# Shaping a minibinder against PhoU

The target is the phosphate-specific transport system accessory protein PhoU from Chloroflexota.

Target sequence: MRARFHFDEDLGTLSAELQHLGHMATRAVNEAFSALREHDSERARQVIANDQRINEAERDIETHALRLIATQQPVATDMRRLVVTIEIAGELERIADYAKGIARAVIRDAASLPETIPAEMVQMAQMATTMLTTALEAFVTHDVARAEAIGPVDDDVDALYEQVEKTLLRQMTHDPAASAWVPGALFSAYYLERVADRATNIAERVVYLVNARLVDFNP

Starting minibinder: MSEAIKEVKYALENGTPEEIFEVFKKYAGKDTNKEELILFLEAVLDSEEFGEFGKSVAEFFLEILKS

Predicted complex (target, then binder):
């Protein structure tokens, strides 16, 4: 077999590993937010416990990509693919960290959480996770138009975040007991906004992968 | 004492919940003064001088700075 055939198999394996990491990170966000809505400390503990698998998967992708760089001496397009893979894996691990942050807030505050959370937070969570899955699908399919469409959606998440922030801080003014849960809810909303922001970073890397302004200083 | 520490300390001591959270957002995600802020916020958590809301915000802020 040619050395290029084995290298293409390794690139395919890396892509599959990255897609699996993407699914785990997306699930972590969904489960953490569901735990927040349902006051479910046990679900929140599972999100935290599962974070080790996500960290291991990210590290394994990085190690695999770095080994290919060291052993195959890839050039131009192949180097760019490996670097983008490492960068996206890093973004997904940070997204999973935000999910863990939401889960920690649930565990801290579960007994004090109000019966319902702001509707705008539910919208934020749905939009952030849709942005994330769209960015990951755009990576798999190399769909630049789909990746570029994510930017305007992030503006909508930012606007929702501002409304949630106002609503929650107003709770502090009107109810002294809200100090038991509002900080955790504020940080959860902040983390959802961070998830959306990280999804735009992934989308930007898809655009660079496909439309590459790859600058090869030593072609 | 850096300007960042003075501003964070003042907000935690004297601020409304809104003022405290605004200071948090101002310094979240920045690398400037990061190590100094971490040390200060750890001291805040060990102190009995700060209110429940302020300490809760400091706790979350610390998580962000360390991530």
């Amino acid at each position: 077999m040619r050395a290029r055939f084995h290298f293409d198999e390794d690139l395919g394996t890396l892509s599959a590993e990255l897609q699996h990491l993407g699914h785990m990170a997306t699930r972590a966000v969904n489960e953490a937010f569901s735990a927040l809505r349902e006051h479910d400390s046990e679900r929140a503990r599972q999100v935290i416990a599962n974070d080790q698998r996500i960290n291991e998967a990210e590290r394994d992708i990085e190690t695999h990509a770095l080994r290919l760089i060291a052993t195959q001496q890839p050039v131009a397009t192949d180097m760019r693919r490996l670097v983008v893979t490492i960068e996206i894996a890093g973004e997904l691990e940070r997204i999973a960290d935000y999910a863990k942050g939401i889960a920690r807030a649930v565990i801290r505050d579960a007994a004090s959480l109000p019966e319902t959370i702001p509707a705008e937070m539910v919208q934020m969570a749905q939009m952030a996770t849709t942005m994330l899955t769209t960015a990951l699908e755009a990576f798999v399919t190399h769909d630049v138009a789909r990746a570029e469409a994510i930017g305007p959606v992030d503006d909508d998440v930012d606007a929702l975040y501002e409304q949630v922030e106002k609503t929650l801080l107003r709770q502090m003014t009107h109810d002294p007991a809200a100090s038991a849960w509002v900080p955790g809810a504020l940080f959860s909303a902040y983390y959802l906004e961070r998830v959306a922001d990280r999804a735009t970073n992934i989308a930007e890397r898809v655009v660079y992968l496909v439309n590459a302004r790859l600058v090869d200083f030593n072609p | 004492m850096s300007e960042a520490i003075k501003e964070v300390k003042y907000a935690l001591e004297n601020g409304t919940p809104e003022e405290i959270f605004e200071v948090f957002k101002k310094y979240a995600g920045k690398d400037t003064n990061k190590e100094e802020l971490i040390l200060f916020l750890e001291a805040v958590l060990d102190s009995e001088e700060f209110g429940e809301f302020g300490k809760s915000v400091a706790e979350f802020f610390l998580e962000i700075l360390k991530s």

All structures and binding outcomes here are computed predictions, and none has been checked by experiment.

## 1. Mutant F60Y

Phe60, on binder helix 4, lies against the target's Ala105, Arg108, Pro183, Gly184 and Phe187. The predicted verdict on F60Y is an improved binder.

Tyr60 keeps these contacts and adds a hydrogen bond to Arg108. Tyrosine probably suits the site because it preserves the ring while offering a polar group to a charged neighbor. This mutant becomes the parent sequence, the best design so far and the base for further swaps.

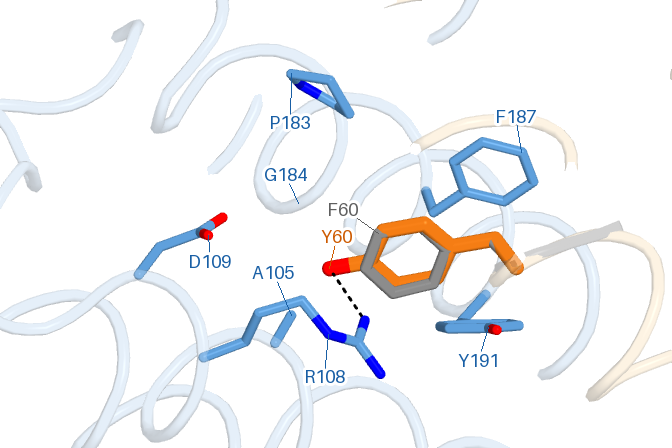
F60Y, with the old side chain in gray, the new one in orange, and target residues including Arg108 and Phe187 in blue. Dashes in these pictures mark polar contacts in a single prediction; the discussion ignores those that don't recur across predictions.

## 2. Mutant E22K, D63 in place of E63

Binder Glu22 sits near the like-charged target Glu165, while binder Glu63 grazes the target's Arg104, Arg108 and Tyr191. With E22K and E63D, predicted affinity rises.

Lys22 finds no lasting partner, Asp63 only brushes Arg104, and binder Tyr60 loses its hydrogen bond. Relief of repulsion near Glu165 is a plausible reason, though neither swap is tested alone. Both are kept.

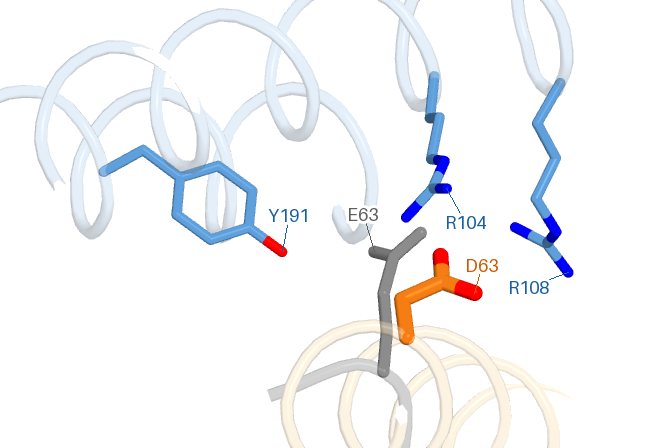
E63D beside target Arg104, Arg108 and Tyr191.

## 3. Mutant E18Q, F24I, E52K, F53M

On binder helix 2, Glu18 touches target Leu169, and Phe24 meets target Phe187 and Tyr190. On helix 4, Glu52 hydrogen-bonds to target Ser179, and Phe53 covers target Met172, Pro183 and Leu186. Predicted affinity after these swaps stands far below that of the parent sequence.

The binder can no longer be placed reliably. Removing two aromatic rings from a hydrophobic interface may be responsible, but the four effects cannot be separated.

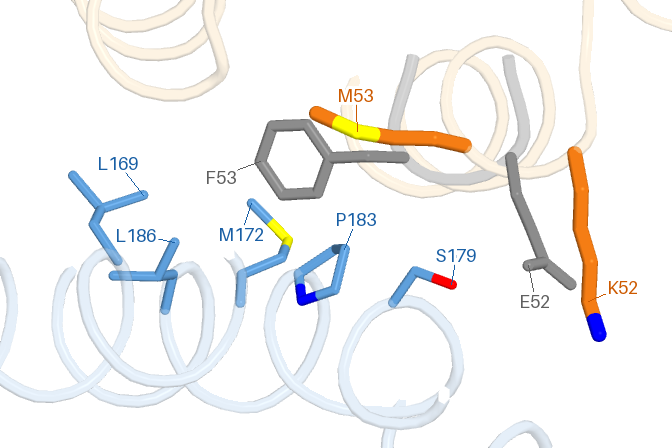
F53M and E52K near target Met172, Ser179, Pro183 and Leu186.

## 4. Mutant K25D, G29D, E52P, S56A

Binder Lys25 forms a salt bridge with target Glu165 and touches target Tyr190, while loop residue Gly29 has no steady partner. Binder Glu52 bonds to target Ser179, and binder Ser56 rests on target Pro183. Following these swaps, the modelled complex is more stable.

The binder shifts. Asp25 meets target Phe187 and hydrogen-bonds to target Tyr191, Asp29 pairs with target Arg104, and Pro52 and Ala56 make only light contact. Binder Glu18 moves onto target Tyr161 and Tyr190. The gain may come from this new seating as a whole, and all four swaps carry forward.

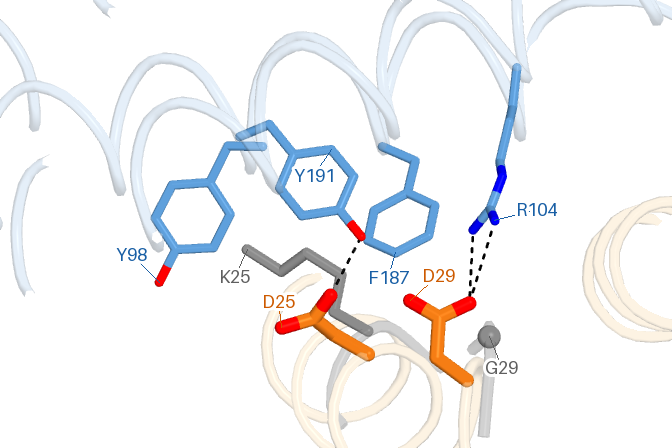
K25D and G29D near target Arg104, Phe187 and Tyr191, with the old binder overlaid on the new pose.

## 5. Mutant A56V, D63Q

Binder Ala56 lightly touches target Met172, Ser179 and Pro183, and binder Asp63 now forms a salt bridge with target Arg108. Under A56V and D63Q, predicted affinity goes down sharply.

No dependable binding arrangement emerges. Neutral glutamine cannot keep the salt bridge, and branched valine is bulkier and less suited to a helix than alanine, so either could contribute.

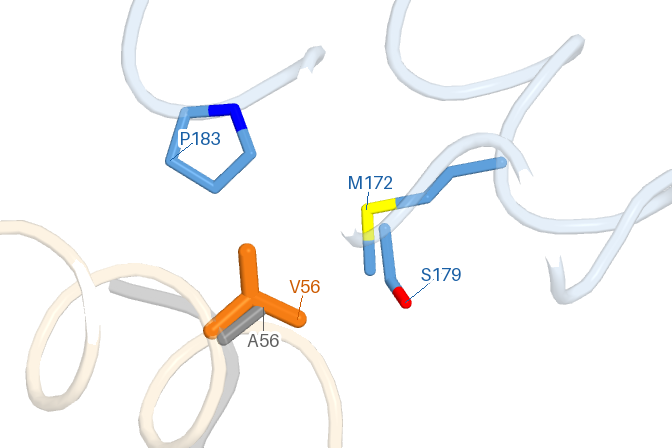
A56V near target Met172, Ser179 and Pro183, with the mutant overlaid on the earlier pose.

## 6. Mutant D25L, F61D

Binder Asp25 and Phe61 both touch target Phe187, and Asp25 also hydrogen-bonds to target Tyr191. The predicted verdict on this pair is a severely impaired binder.

Leu25 lies against target Tyr190, and Asp61 hardly reaches Phe187. The binder shifts, its Glu18 returning to target Leu169. Losing the polar contact at 25 and putting a carboxylate beside Phe187 may together undo the previous seating.

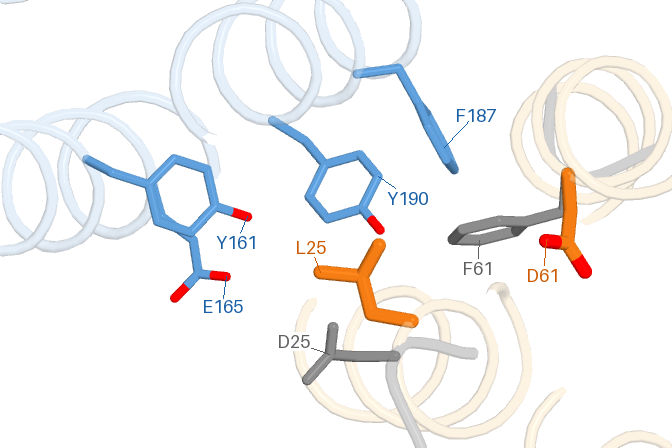
D25L and F61D near target Phe187 and Tyr190, with the old binder overlaid on the new pose.

## 7. Mutant P17S, F21K, K22E, F53M

Binder Pro17 touches target Glu165. Binder Phe21 covers target Leu186, Phe187 and Tyr190, the last also grazed by binder Lys22, while binder Phe53 sits against target Leu169, Met172 and Leu186. With these swaps, predicted affinity falls steeply.

The mutant has no trustworthy placement. A charged lysine facing hydrophobic side chains is one likely cost, and loss of the Phe53 ring may be another.

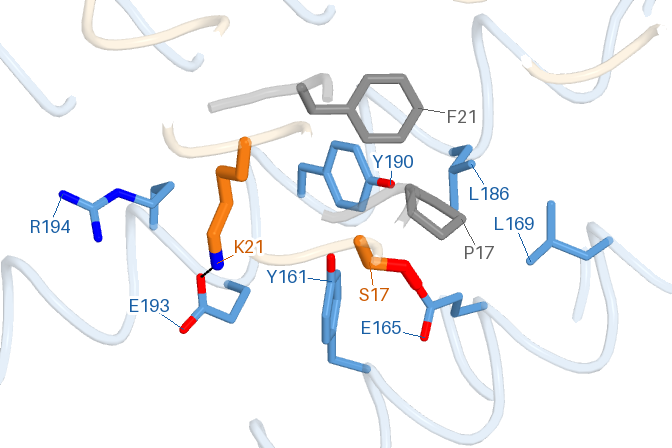
F21K and P17S near target Glu165, Leu186 and Tyr190.

## 8. Mutant P17S, F21Y, Y60E, D63E

Binder Pro17 meets target Glu165, and binder Phe21 lies over target Leu186, Phe187 and Tyr190. Binder Tyr60 fills the site between target Ala105 and Phe187, while binder Asp63 pairs with target Arg108. Computed affinity after these swaps stands far below that of the parent sequence.

The model cannot settle on a complex. Y60E is a natural suspect, since it puts a charge where a ring covered mostly nonpolar surface, but it is not tested alone.

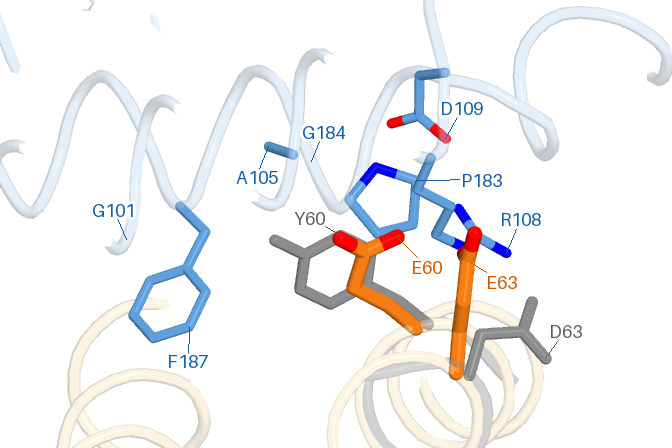
Y60E and D63E near target Ala105, Arg108 and Phe187, with the mutant overlaid on the earlier pose.

## 9. Mutant F53Y, A56Y

Binder Phe53 occupies the target patch of Leu169, Met172 and Leu186, and binder Ala56 skims target Met172, Ser179 and Pro183. Following the two swaps, the modelled complex is much less stable.

Tyr53 leaves the patch for Pro183. Tyr56 reaches target Arg108, Pro183 and Gly184 and hydrogen-bonds to target Asp109, but binder Asp25 loses target Phe187 and Tyr191. The added bulk appears to win local contacts at the expense of more useful ones.

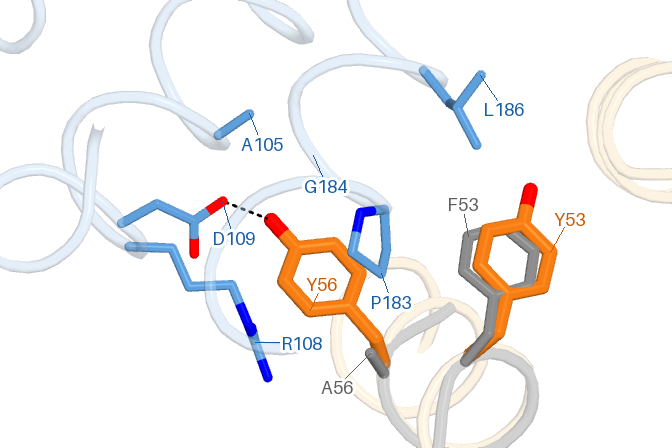
A56Y and F53Y near target Arg108, Asp109 and Pro183, with the old binder overlaid on the new pose.

## 10. Mutant E18K

Binder Glu18 lies against target Tyr161 and Tyr190, close to the like charge of target Glu193. Under E18K, predicted affinity goes down.

Lys18 keeps both tyrosine contacts and forms a salt bridge with target Glu162. However, binder Asp25 again loses target Phe187 and Tyr191, which may outweigh the new charge pair. The parent sequence stays.

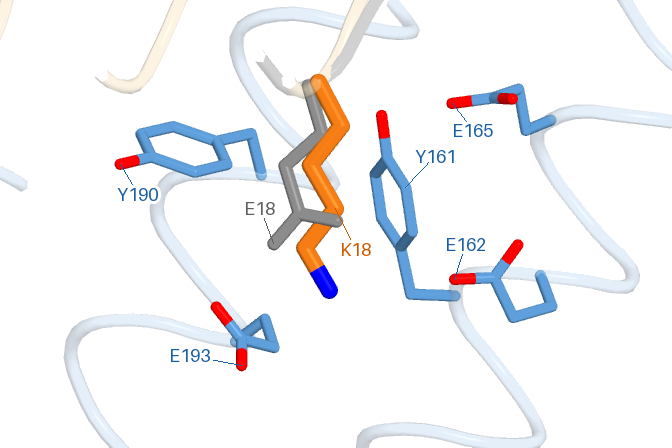
E18K among target Tyr161, Glu162, Tyr190 and Glu193.

## 11. Mutant E18K, F21A

The same swap of binder Glu18, near target Glu193, now comes with a trimming of binder Phe21, which covers target Leu186, Phe187 and Tyr190. The predicted verdict is an improved binder.

Lys18 now pairs with Glu193, and Ala21 still touches Phe187 and Tyr190. Comparison with mutant 10 shows that F21A helps when Lys18 is present, perhaps because a small side chain lets helix 2 settle more comfortably against the target's rings. Both swaps are kept.

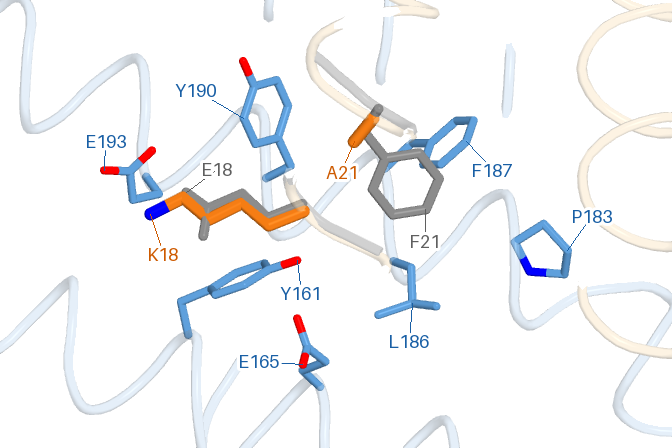
E18K and F21A near target Tyr161, Phe187, Tyr190 and Glu193.

## 12. Mutant K18F, D25R, F53I, D63W

Binder Lys18 and Asp63 form salt bridges with target Glu193 and Arg108, respectively. Binder Asp25 touches target Tyr191, and binder Phe53 holds its hydrophobic patch. With these swaps, predicted affinity falls a long way.

No credible pose remains. The mutant removes both salt bridges, reverses the charge at 25 and drops the ring at 53, any of which could matter.

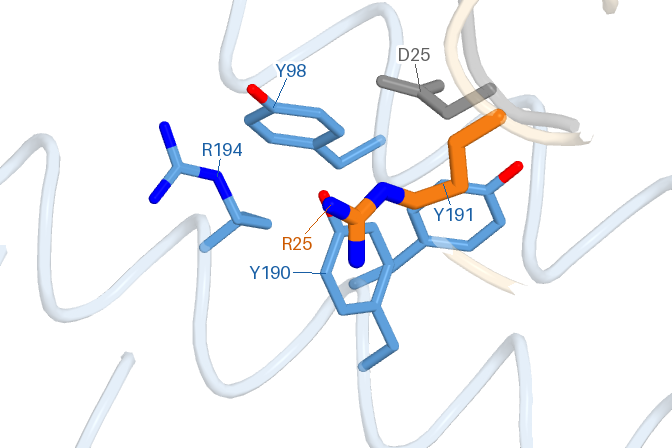
D25R near target Tyr98, Tyr190, Tyr191 and Arg194, with the mutant overlaid on the earlier pose.

## 13. Mutant G54A, V57T, E59Q, F61K

On binder helix 4, Gly54 and Phe61 have no steady target contact at this stage, Val57 touches target Pro183 and Phe187, and Glu59 grazes target Arg108. Predicted affinity after these swaps stands above that of the parent sequence.

Thr57 and Lys61 both lie against Phe187, while Ala54 and Gln59 add no contacts. On helix 2, Lys18 loses its salt bridge but gains a backbone hydrogen bond with target Glu165, and Asp25 bonds to target Tyr98. Alanine may steady the helix, and lysine's long hydrocarbon stem can lie along a ring, but the credit belongs to the group. All four carry forward.

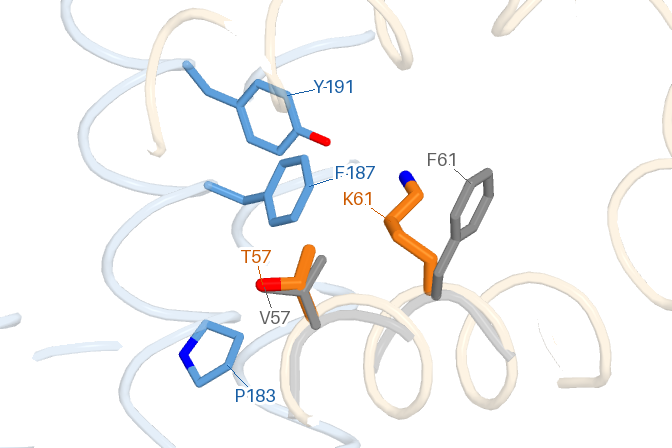
V57T and F61K near target Pro183, Phe187 and Tyr191.

## 14. Mutant T57Y, I64W

Binder Thr57 touches target Phe187, and binder Ile64 rests against target Arg104 and Arg108. Following T57Y and I64W, the modelled complex is far less stable.

Tyr57 still meets Phe187, but Trp64 retains only Arg104. Binder Lys61 loses Phe187, and binder Asp25 loses a hydrogen bond to target Tyr190. The larger rings may prop the surfaces apart.

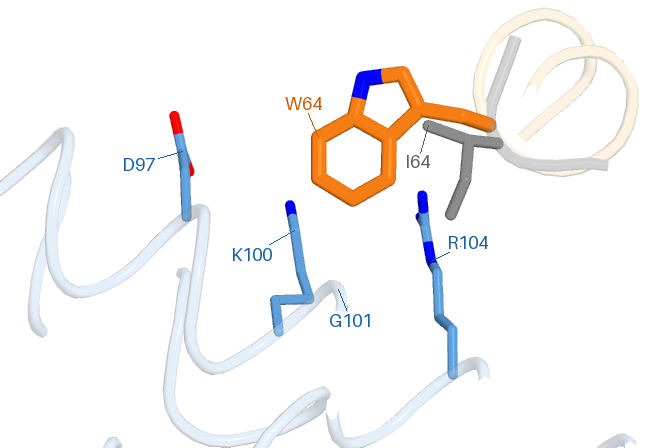
I64W near target Gly101 and Arg104, with the old binder overlaid on the new pose.

## 15. Mutant K22L, D29E

Binder Lys22 lies against target Tyr190, and binder Asp29 now sits near the like-charged target Asp97. Under K22L and D29E, predicted affinity holds about steady.

Leu22 only skims Tyr190, while Glu29 forms a salt bridge with target Arg198. A loss and a gain may cancel, or both may matter little. Neither swap is kept.

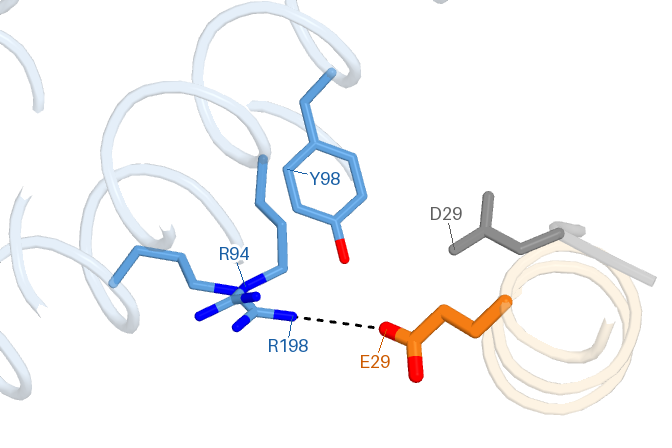
D29E near target Arg94, Tyr98 and Arg198.

## 16. Mutant A21Y, D25I, Q59E, Y60W

Binder Ala21 meets target Phe187 and Tyr190, and binder Asp25 hydrogen-bonds to target Tyr98 and Tyr190. Binder Gln59 grazes target Arg108, beside the site that binder Tyr60 fills. The predicted verdict is a greatly impaired binder.

Its position on the target becomes uncertain. Isoleucine cannot make the side-chain hydrogen bonds of aspartate, and larger residues at 21 and 60 may crowd the interface.

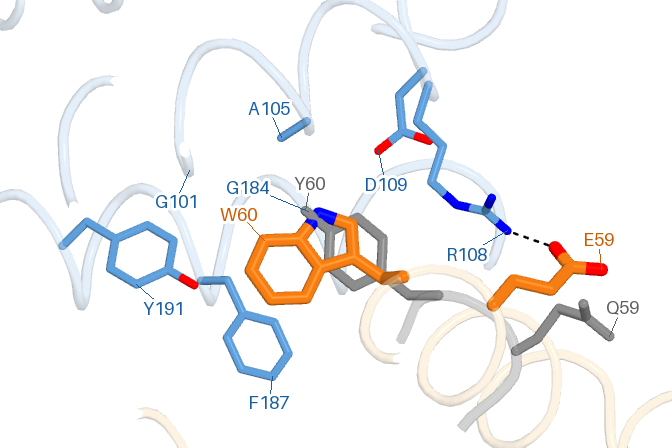
Y60W and Q59E near target Ala105, Arg108 and Phe187.

## 17. Mutant K18W, F24L, D29E, D63L

Binder Lys18 contacts target Tyr161 and Glu165, and binder Phe24 touches target Phe187. Binder Asp29 lies near target Asp97, and binder Asp63 pairs with target Arg108. With these swaps, expected affinity falls sharply.

There is no reliable complex to inspect. D29E is tolerated in mutant 15, so suspicion falls more on the bulk at 18, the missing ring at 24 or the lost charge at 63.

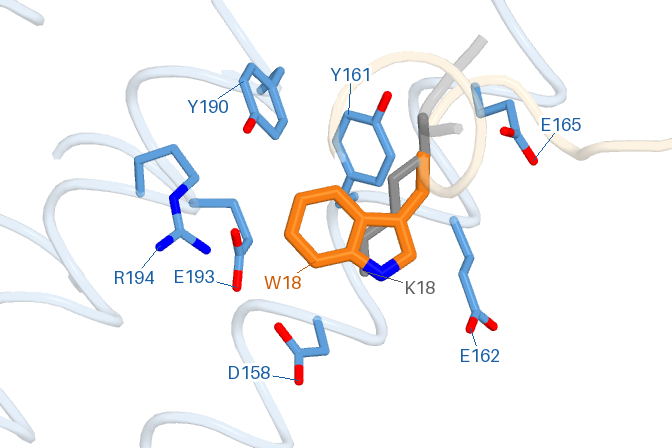
K18W among target Tyr161, Glu162, Glu165 and Glu193.

## 18. Mutant K18S

Binder Lys18 lies along target Tyr161 and makes a backbone hydrogen bond with target Glu165. Predicted affinity after K18S stands below that of the parent sequence.

Ser18 keeps both interactions, so the contacts do not explain the drop. Lysine's length or charge may help in this acidic neighborhood, although mutant 10 shows that its value depends on the surrounding sequence.

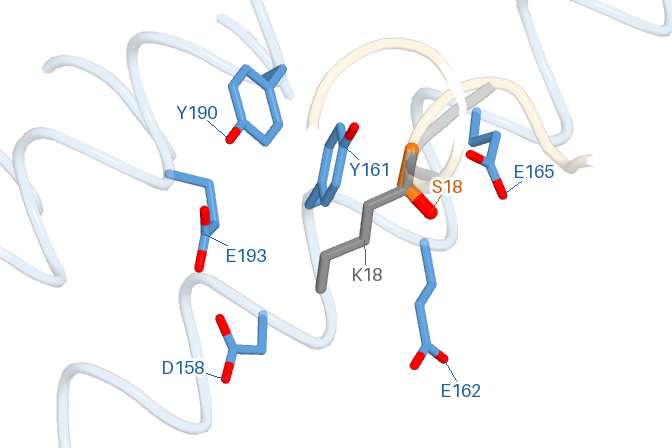
K18S among target Asp158, Tyr161, Glu162 and Glu165.

## What PhoU wants from a binder

The best design overall is mutant 13, which accumulates the swaps of mutants 1, 2, 4, 11 and 13. Its interface is modelled with confidence, and it is predicted to bind far better than the starting design.

Final sequence: MSEAIKEVKYALENGTPKEIAKVFDKYADKDTNKEELILFLEAVLDSEEFGPFAKATAQYKLDILKS

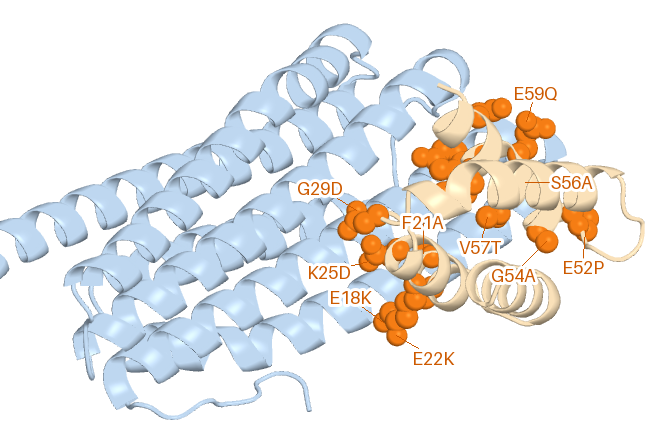
The final complex, with the target in pale blue, the binder in pale orange and side chains that differ from the start as orange spheres.

The predictions favor two binder helices gathered around target Phe187. On helix 4, they favor tyrosine at 60, between target Ala105, Arg108 and Phe187, the one swap that helps on its own. They also favor Phe53 against target Leu169, Met172 and Leu186, Asp63 paired with target Arg108, and modest side chains at 56, 57 and 64.

On helix 2, they favor lysine at 18 beside target Tyr161, together with a small alanine at 21 facing target Phe187 and Tyr190. Binder Phe24 keeps a ring against Phe187, and binder Asp25 supplies hydrogen bonds to target Tyr98 and Tyr190.

The predictions disfavor bulky rings at binder positions 56, 57 and 64, hydrophobic or positive residues at 25, replacement of Phe53, and loss of the acid at 63. These warnings come from combined swaps, so each is tentative. An added salt bridge or hydrogen bond is not enough to improve predicted binding, especially when contacts elsewhere are lost.